# Side-chain swaps in a nanobody against a GIY-YIG nuclease family protein

Target, a GIY-YIG nuclease family protein from Sphingomonadales (possibly a single domain): MEKGGWVYIMANRYRGGMYVGVSADLIRRVHRHRTGEGSAHVAERDKTMLVYAERHEEIEQAIVREKRIKRWRREWKFALIEEENPDWRDLWEVWFSKE

Starting nanobody: EVQLVESGGGVVQPGGSLRLSCAASGFTISDYAMYWYRQAAGIERELIASITRRGVINYVDSVKGRFTISRDNSENTMYLQMNSLRAEDTGLYYCAAADLWGESTDPYWGQGTLVTVSS

Backbone model:
Amino acid sequence: MEKGGWVYIMANRYRGGMYVGVSADLIRRVHRHRTGEGSAHVAERDKTMLVYAERHEEIEQAIVREKRIKRWRREWKFALIEEENPDWRDLWEVWFSKE
Amino acid sequence: EVQLVESGGGVVQPGGSLRLSCAASGFTISDYAMYWYRQAAGIERELIASITRRGVINYVDSVKGRFTISRDNSENTMYLQMNSLRAEDTGLYYCAAADLWGESTDPYWGQGTLVTVSS
Repeated sequence: MEKGGWVYIMANRYRGGMYVGVSADLIRRVHRHRTGEGSAHVAERDKTMLVYAERHEEIEQAIVREKRIKRWRREWKFALIEEENPDWRDLWEVWFSKE
Repeated sequence: EVQLVESGGGVVQPGGSLRLSCAASGFTISDYAMYWYRQAAGIERELIASITRRGVINYVDSVKGRFTISRDNSENTMYLQMNSLRAEDTGLYYCAAADLWGESTDPYWGQGTLVTVSS
């Protein structure tokens, strides 16, 4: 079991609508977003691509970070995503297509 | 201690060119996402161009092909080359630096430099 937490961003398209979240179990949380399980708010349901993730050693650090990012201007979130993922590839697909 | 200082604004005719500078002190610009914003009277600041730490550049559609953002890490200065200027480009131009990967909570802003495009 990981002690830390993840801050992540879901999106519905390139530079589209975004949802910023935090979870101790990134894989399970992203799976729920993609499948609609666990009933997210309407604004979250159509955001099925994982475009950004960062790990923190303590969940409390991730929570603080997530709250900061939620308040950011859209263009700052774009820059955060695009440093390592300029094409907004779905990182979920990348993980499962490693081979 | 931290400062961003814009310069290079002025009065220019439509179709003219200006080069703006954003000199930073108290921090290293290559560690930050850097932005140019402009503000016309009575309007909120609007993003016009950005450059990330790795050099990924983006422009809003209204300035694509006319404006070029760049930076010189050795001079700790960001630039905006503005060509084919139009009346609607008139406004205060601000640079901003955001520490998106660190512990900082707020961006740094410059004071602005005025660009007036008039015939």

The site was mostly helical. It combined a hydrophobic patch (target Trp72, Trp76, Ala79 and Leu80) with acidic residues (Glu75 and Glu82 to Glu84) and several arginines (Arg15, Arg65, Arg68 and Arg73). Numbering runs sequentially along each chain.

All structures and outcomes here were computed, and none was measured. Each step started from the template, meaning the best design up to that point.

## Step 1: p.Asn58Arg/p.Ala98Val

Relative to the starting design, p.Asn58Arg/p.Ala98Val was predicted to bind better. In CDR2, Asn58 had hydrogen-bonded to target Arg15 and Glu82. The longer Arg58 formed a salt bridge with Glu82 and reached the backbone of target Pro86, although its charge lay close to Arg15. In CDR3, Val98 kept alanine's contact with target Trp76. Neither swap could be credited alone, and the pair became the template.

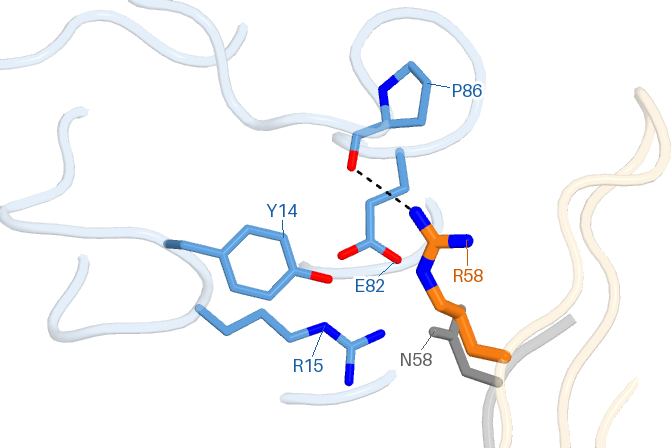
The p.Asn58Arg swap beside target Tyr14, Arg15, Glu82 and Pro86, with the old side chain gray, the new one orange and target residues blue. The close-ups each come from a single predicted structure, whose polar contacts are dashed; the description keeps to bonds found in a majority of the models.

## Step 2: p.Ser104Asp

With p.Ser104Asp, predicted affinity was roughly preserved. Ser104 in CDR3 had only grazed target Arg68, and aspartate found no lasting partner despite its complementary charge. Contacts elsewhere were both gained and lost, and the template stayed unchanged.

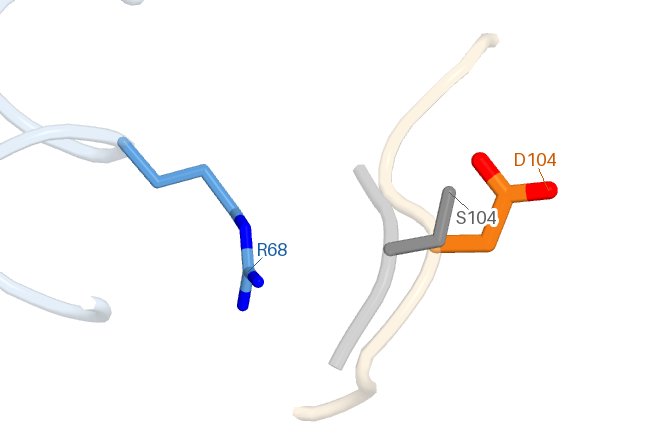
The p.Ser104Asp swap with target Arg68.

## Step 3: p.Arg53Lys/p.Leu100Ile

The p.Arg53Lys/p.Leu100Ile variant was expected to bind far more weakly than the template. Arg53 in CDR2 had held target Glu83 through a salt bridge and a backbone hydrogen bond, whereas lysine hardly reached it. In CDR3, Ile100 retained leucine's contacts with the hydrophobic patch. This suggested that losing arginine was costly, though isoleucine's different branching may also have mattered.

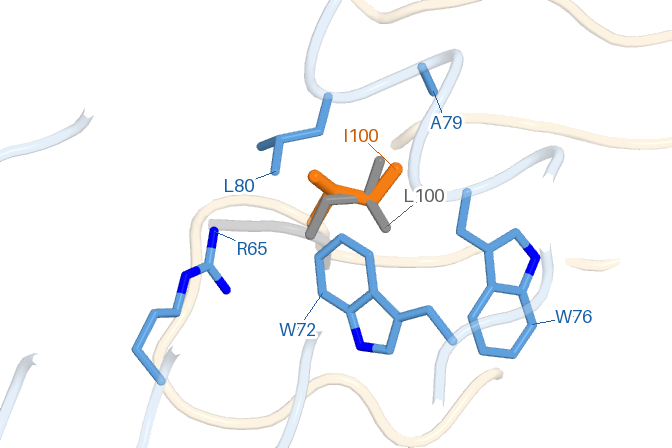
The p.Leu100Ile swap among target Arg65, Trp72, Trp76, Ala79 and Leu80.

## Step 4: p.Leu100Trp/p.Ser104Lys

Judged against the template, p.Leu100Trp/p.Ser104Lys greatly diminished predicted binding. The variant could not be placed reliably, so its contacts were unknown. Tryptophan may have been too bulky for leucine's place on the hydrophobic patch, and lysine may have been repelled by target Arg68.

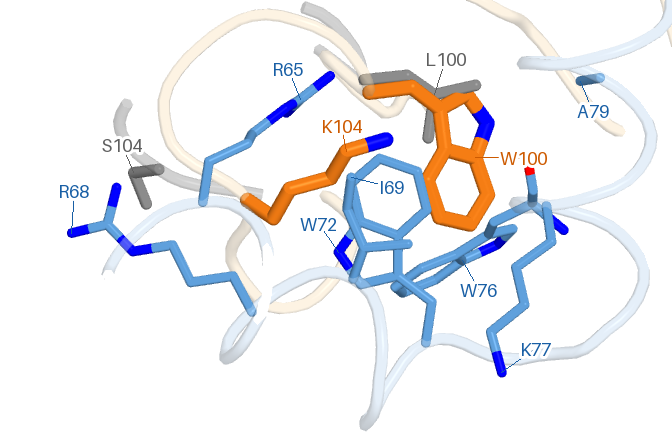
The p.Leu100Trp/p.Ser104Lys variant laid onto the template's pose, near target Arg68, Trp72, Trp76 and Ala79.

## Step 5: p.Arg54Asn/p.Arg58Gln

The computed effect of p.Arg54Asn/p.Arg58Gln on binding was about neutral. In CDR2, Asn54 gave up the salt bridge to target Glu84 but still hydrogen-bonded to Glu83. Gln58 lost the bonds to target Glu82 and Pro86 and rested against Phe78. Relief of the repulsion from target Arg15 may have offset these losses. The template was retained.

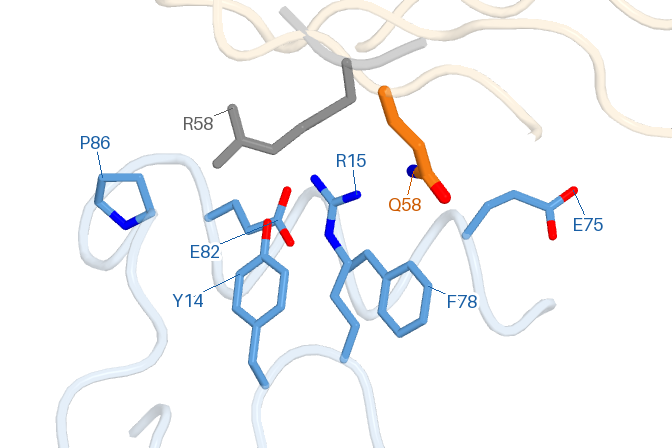
The p.Arg58Gln swap near target Arg15, Phe78, Glu82 and Pro86.

## Step 6: p.Arg53Gly/p.Ser104Glu

The p.Arg53Gly/p.Ser104Glu form was predicted to perform worse than the template. Gly53 kept the backbone hydrogen bond to target Glu83 but had no side chain for the salt bridge. Glu104, like serine, only brushed target Arg68, making the missing bridge the likelier cause.

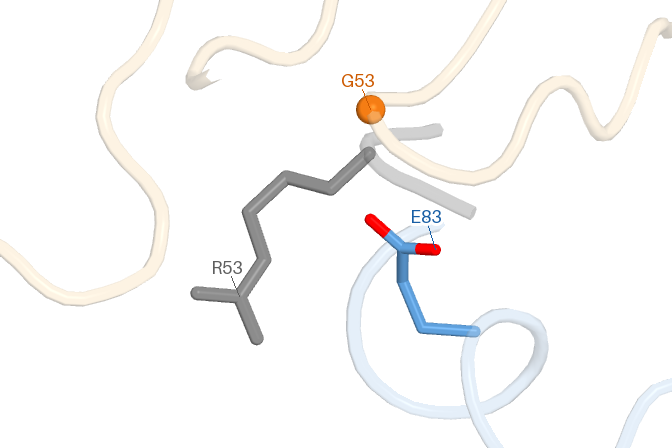
The p.Arg53Gly swap with target Glu83.

## Step 7: p.Arg54Lys/p.Trp101Glu

Relative to the template, p.Arg54Lys/p.Trp101Glu was predicted to bind far worse, and no dependable arrangement emerged. Trp101 in CDR3 had covered target Leu80 and Glu83, so glutamate plausibly removed nonpolar contact while bringing like charges together. Lys54 kept its positive charge, but whether it could still bridge to target Glu84 was unknown.

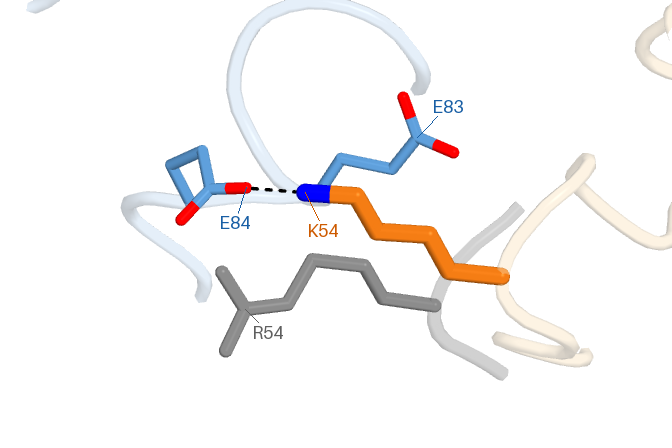
The p.Arg54Lys swap with target Glu83 and Glu84.

## Step 8: p.Arg58Glu/p.Thr105Ile

With p.Arg58Glu/p.Thr105Ile, modelled affinity fell. Glu58 formed a salt bridge with target Arg15 but sat near Glu82, exchanging one repulsion for another. In CDR3, Thr105 had touched and hydrogen-bonded to target Trp72, while isoleucine, which lacks a hydroxyl, made no persistent contact. Binder Thr52 and Arg53 also lost hydrogen bonds to target Glu83.

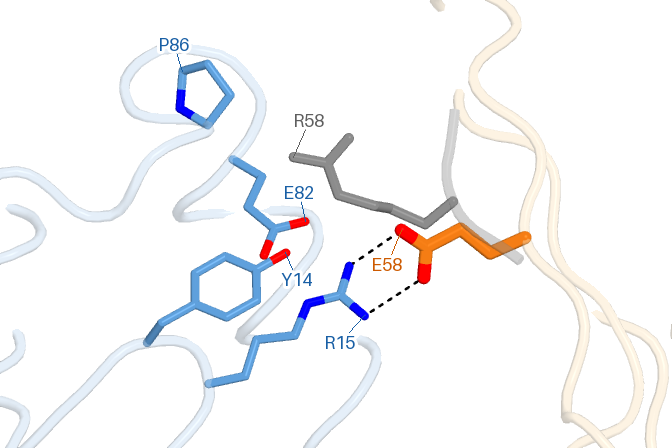
The p.Arg58Glu swap near target Tyr14, Arg15, Glu82 and Pro86.

## Step 9: p.Glu103Asp/p.Pro107Glu

The p.Glu103Asp/p.Pro107Glu variant was expected to bind more tightly than the template. Both CDR3 positions kept their roles, with the Asp103 backbone bonded to target Arg68 and Glu107 against target Trp76, so their own contacts did not explain the gain. Elsewhere, binder Arg53 settled against target Glu83 and framework Trp109 met target Arg73, perhaps reflecting a small shift in fit. This variant became the template.

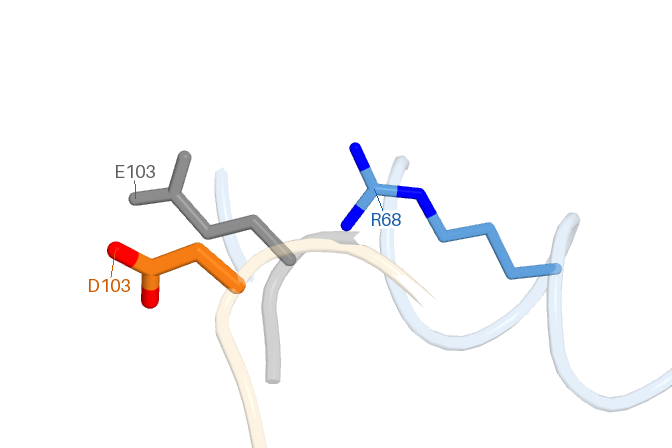
The p.Glu103Asp swap with target Arg68.

## Step 10: p.Arg58Asn/p.Trp101Arg

Judged against the template, p.Arg58Asn/p.Trp101Arg diminished predicted binding. In this template Arg58 lay against target Arg15 and Phe78, without its earlier salt bridge, and asparagine restored a hydrogen bond to Arg15. Arg101 abandoned tryptophan's contacts with target Leu80 and Glu83 and scarcely met Arg65. Losing the aromatic ring probably contributed, though the swaps were not separated.

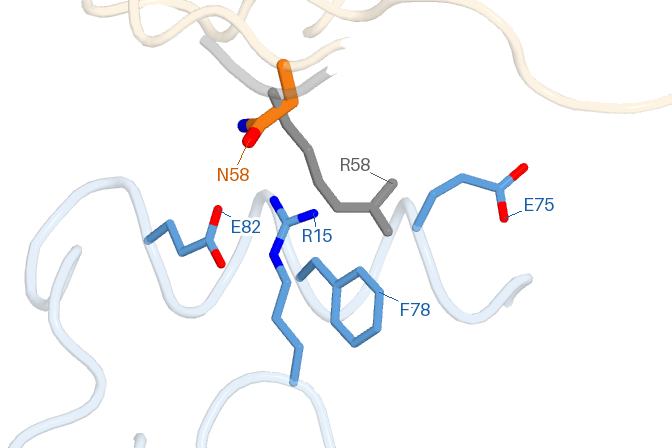
The p.Arg58Asn swap near target Arg15, Glu75, Phe78 and Glu82.

## Step 11: p.Arg54Pro

The computed effect of p.Arg54Pro on binding was negative. Proline still touched target Glu83 but, having neither a charge nor a backbone NH, lost the salt bridge to Glu84 and the backbone bond to Glu83. Binder Thr52 and Arg53 lost hydrogen bonds to that glutamate too. Since asparagine had been tolerated in step 5, the disturbed backbone bonding probably mattered more than the charge.

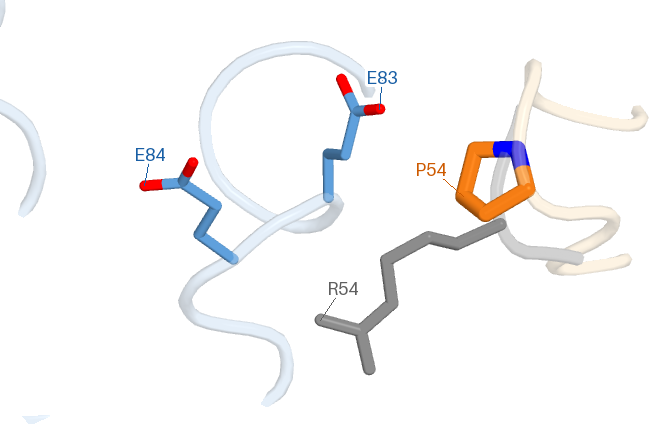
The p.Arg54Pro swap with target Glu83 and Glu84.

## Step 12: p.Thr52Asn/p.Val98Met

The p.Thr52Asn/p.Val98Met form was predicted to perform far worse than the template, and its placement was uncertain. Thr52 in CDR2 had nestled against target Ala79 and hydrogen-bonded to Glu83, while Val98 had met target Trp76. Either longer side chain may have overfilled a tight space.

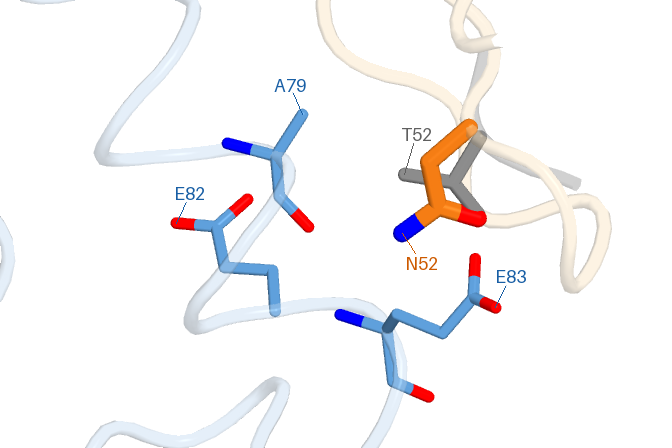
The p.Thr52Asn swap laid onto the template's pose, near target Ala79, Glu82 and Glu83.

## Step 13: p.Arg58Phe

Relative to the template, p.Arg58Phe was predicted to bind better. Phenylalanine lost the contact with target Phe78 but stayed against Arg15, now without a like charge. An aromatic ring can lie favorably against arginine, which plausibly explained the gain. Binder Thr105 also gained contact with target Arg68. The swap was carried into the template.

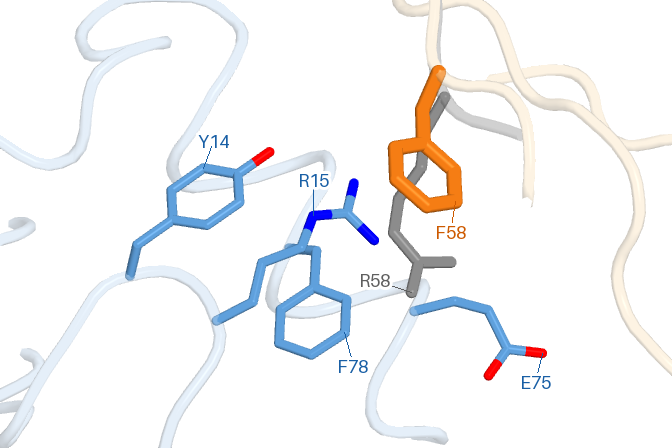
The p.Arg58Phe swap near target Tyr14, Arg15, Glu75 and Phe78.

## Step 14: p.Thr52Leu/p.Ser104Tyr

With p.Thr52Leu/p.Ser104Tyr, predicted affinity dropped steeply, and no trustworthy complex was obtained. Ser104 had only skimmed target Arg68, whereas Thr52 had sat directly against target Ala79. Crowding by leucine seemed the likelier cause, although the large tyrosine could not be excluded.

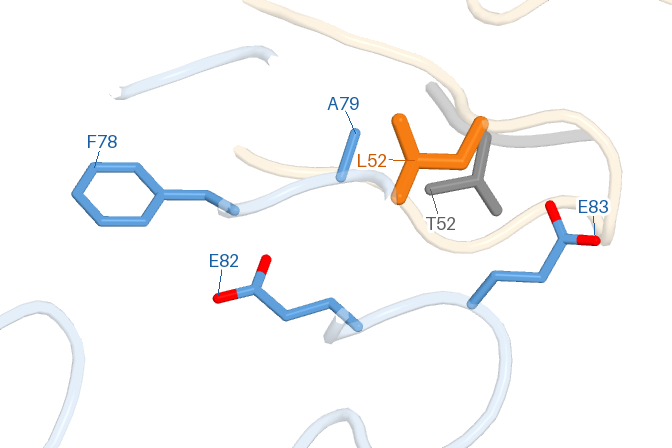
The p.Thr52Leu swap laid onto the template's pose, near target Phe78, Ala79, Glu82 and Glu83.

## Step 15: p.Val98Phe

The p.Val98Phe variant was expected to bind far more weakly than the template. The ring kept valine's contact with target Trp76 and also reached Trp72. However, binder Thr105 lost its hold on Trp72, and Tyr35 in CDR1 lost its hydrogen bond to the backbone of target Glu75. The extra bulk apparently displaced useful neighbors.

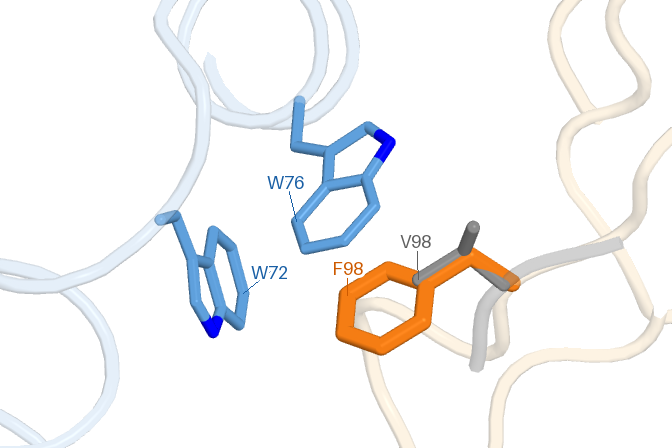
The p.Val98Phe swap with target Trp72 and Trp76.

## Step 16: p.Thr52Leu/p.Thr105Val

Judged against the template, p.Thr52Leu/p.Thr105Val greatly diminished modelled binding. Leu52 touched target Glu82 as well as Ala79, while binder Val56 lost contact with Glu82 and binder Arg53 lost its backbone bond to target Glu83. Val105, shaped like threonine but without the hydroxyl, still touched target Trp72 but lost the hydrogen bond and the contacts with Arg68 and Trp76. Either swap could have been responsible.

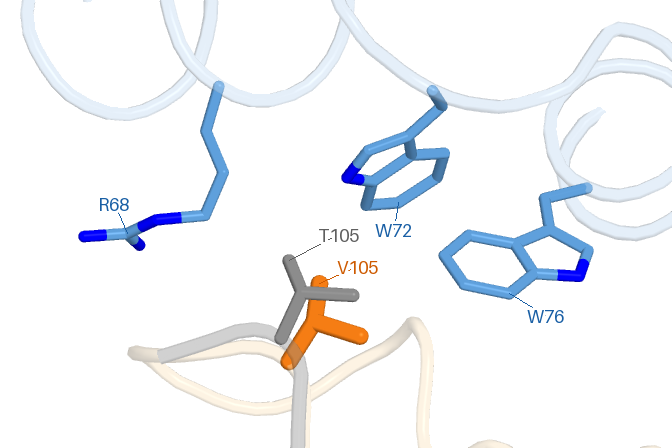
The p.Thr105Val swap with target Arg68, Trp72 and Trp76.

## Step 17: p.Thr52His/p.Leu100Asp

The computed effect of p.Thr52His/p.Leu100Asp on binding was strongly negative, and the variant found no convincing position on the target. Histidine may have crowded target Ala79, and aspartate would have put a charge where leucine had covered the hydrophobic patch.

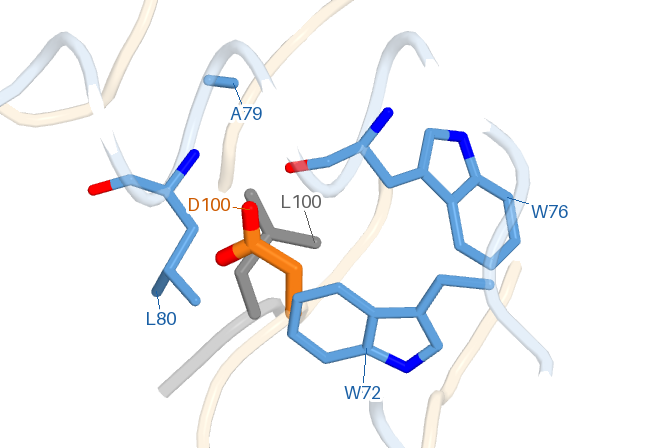
The p.Leu100Asp swap laid onto the template's pose, among target Trp72, Trp76, Ala79 and Leu80.

## Final design: p.Asn58Phe/p.Ala98Val/p.Glu103Asp/p.Pro107Glu

The best design was the template from step 13. It was predicted to bind far better than the starting nanobody, with moderate confidence in the modelled interface.

Final sequence: EVQLVESGGGVVQPGGSLRLSCAASGFTISDYAMYWYRQAAGIERELIASITRRGVIFYVDSVKGRFTISRDNSENTMYLQMNSLRAEDTGLYYCAAVDLWGDSTDEYWGQGTLVTVSS

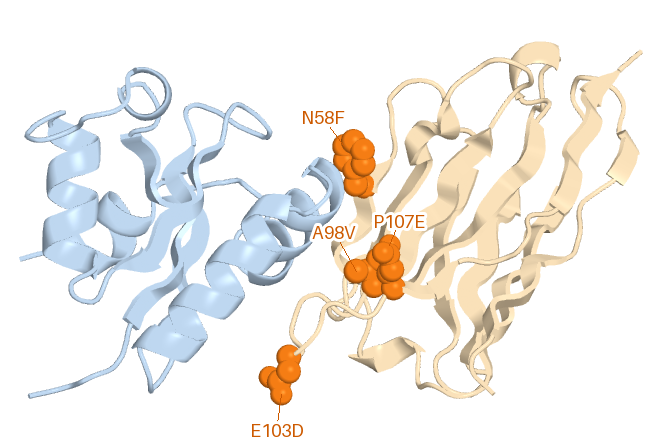
The final complex, with the target pale blue, the binder pale orange and side chains that differ from the start as orange spheres.

## What this target wants from a binder

The predictions favored covering the target's hydrophobic patch with binder Leu100 and Trp101, supported by Thr105 and its hydrogen bond to target Trp72. They also favored compact side chains at binder positions 52 and 98, with threonine against target Ala79 and valine against target Trp76.

Around that core, the preferred designs used binder Arg53 for a salt bridge to target Glu83, a residue capable of hydrogen bonding at position 54, and an uncharged aromatic ring at position 58 against target Arg15. Binder Asp103 and Glu107 were favored as a pair, while position 104 offered little contact. Binder Tyr35, Tyr37 and Leu47 met target Glu75 but were never varied.

The clearest things to avoid were phenylalanine at binder position 98 and proline at 54, each tried alone. Paired swaps also argued, less directly, against enlarging Thr52, replacing Arg53 or Leu100, putting a charge at position 101, or removing the Thr105 hydroxyl.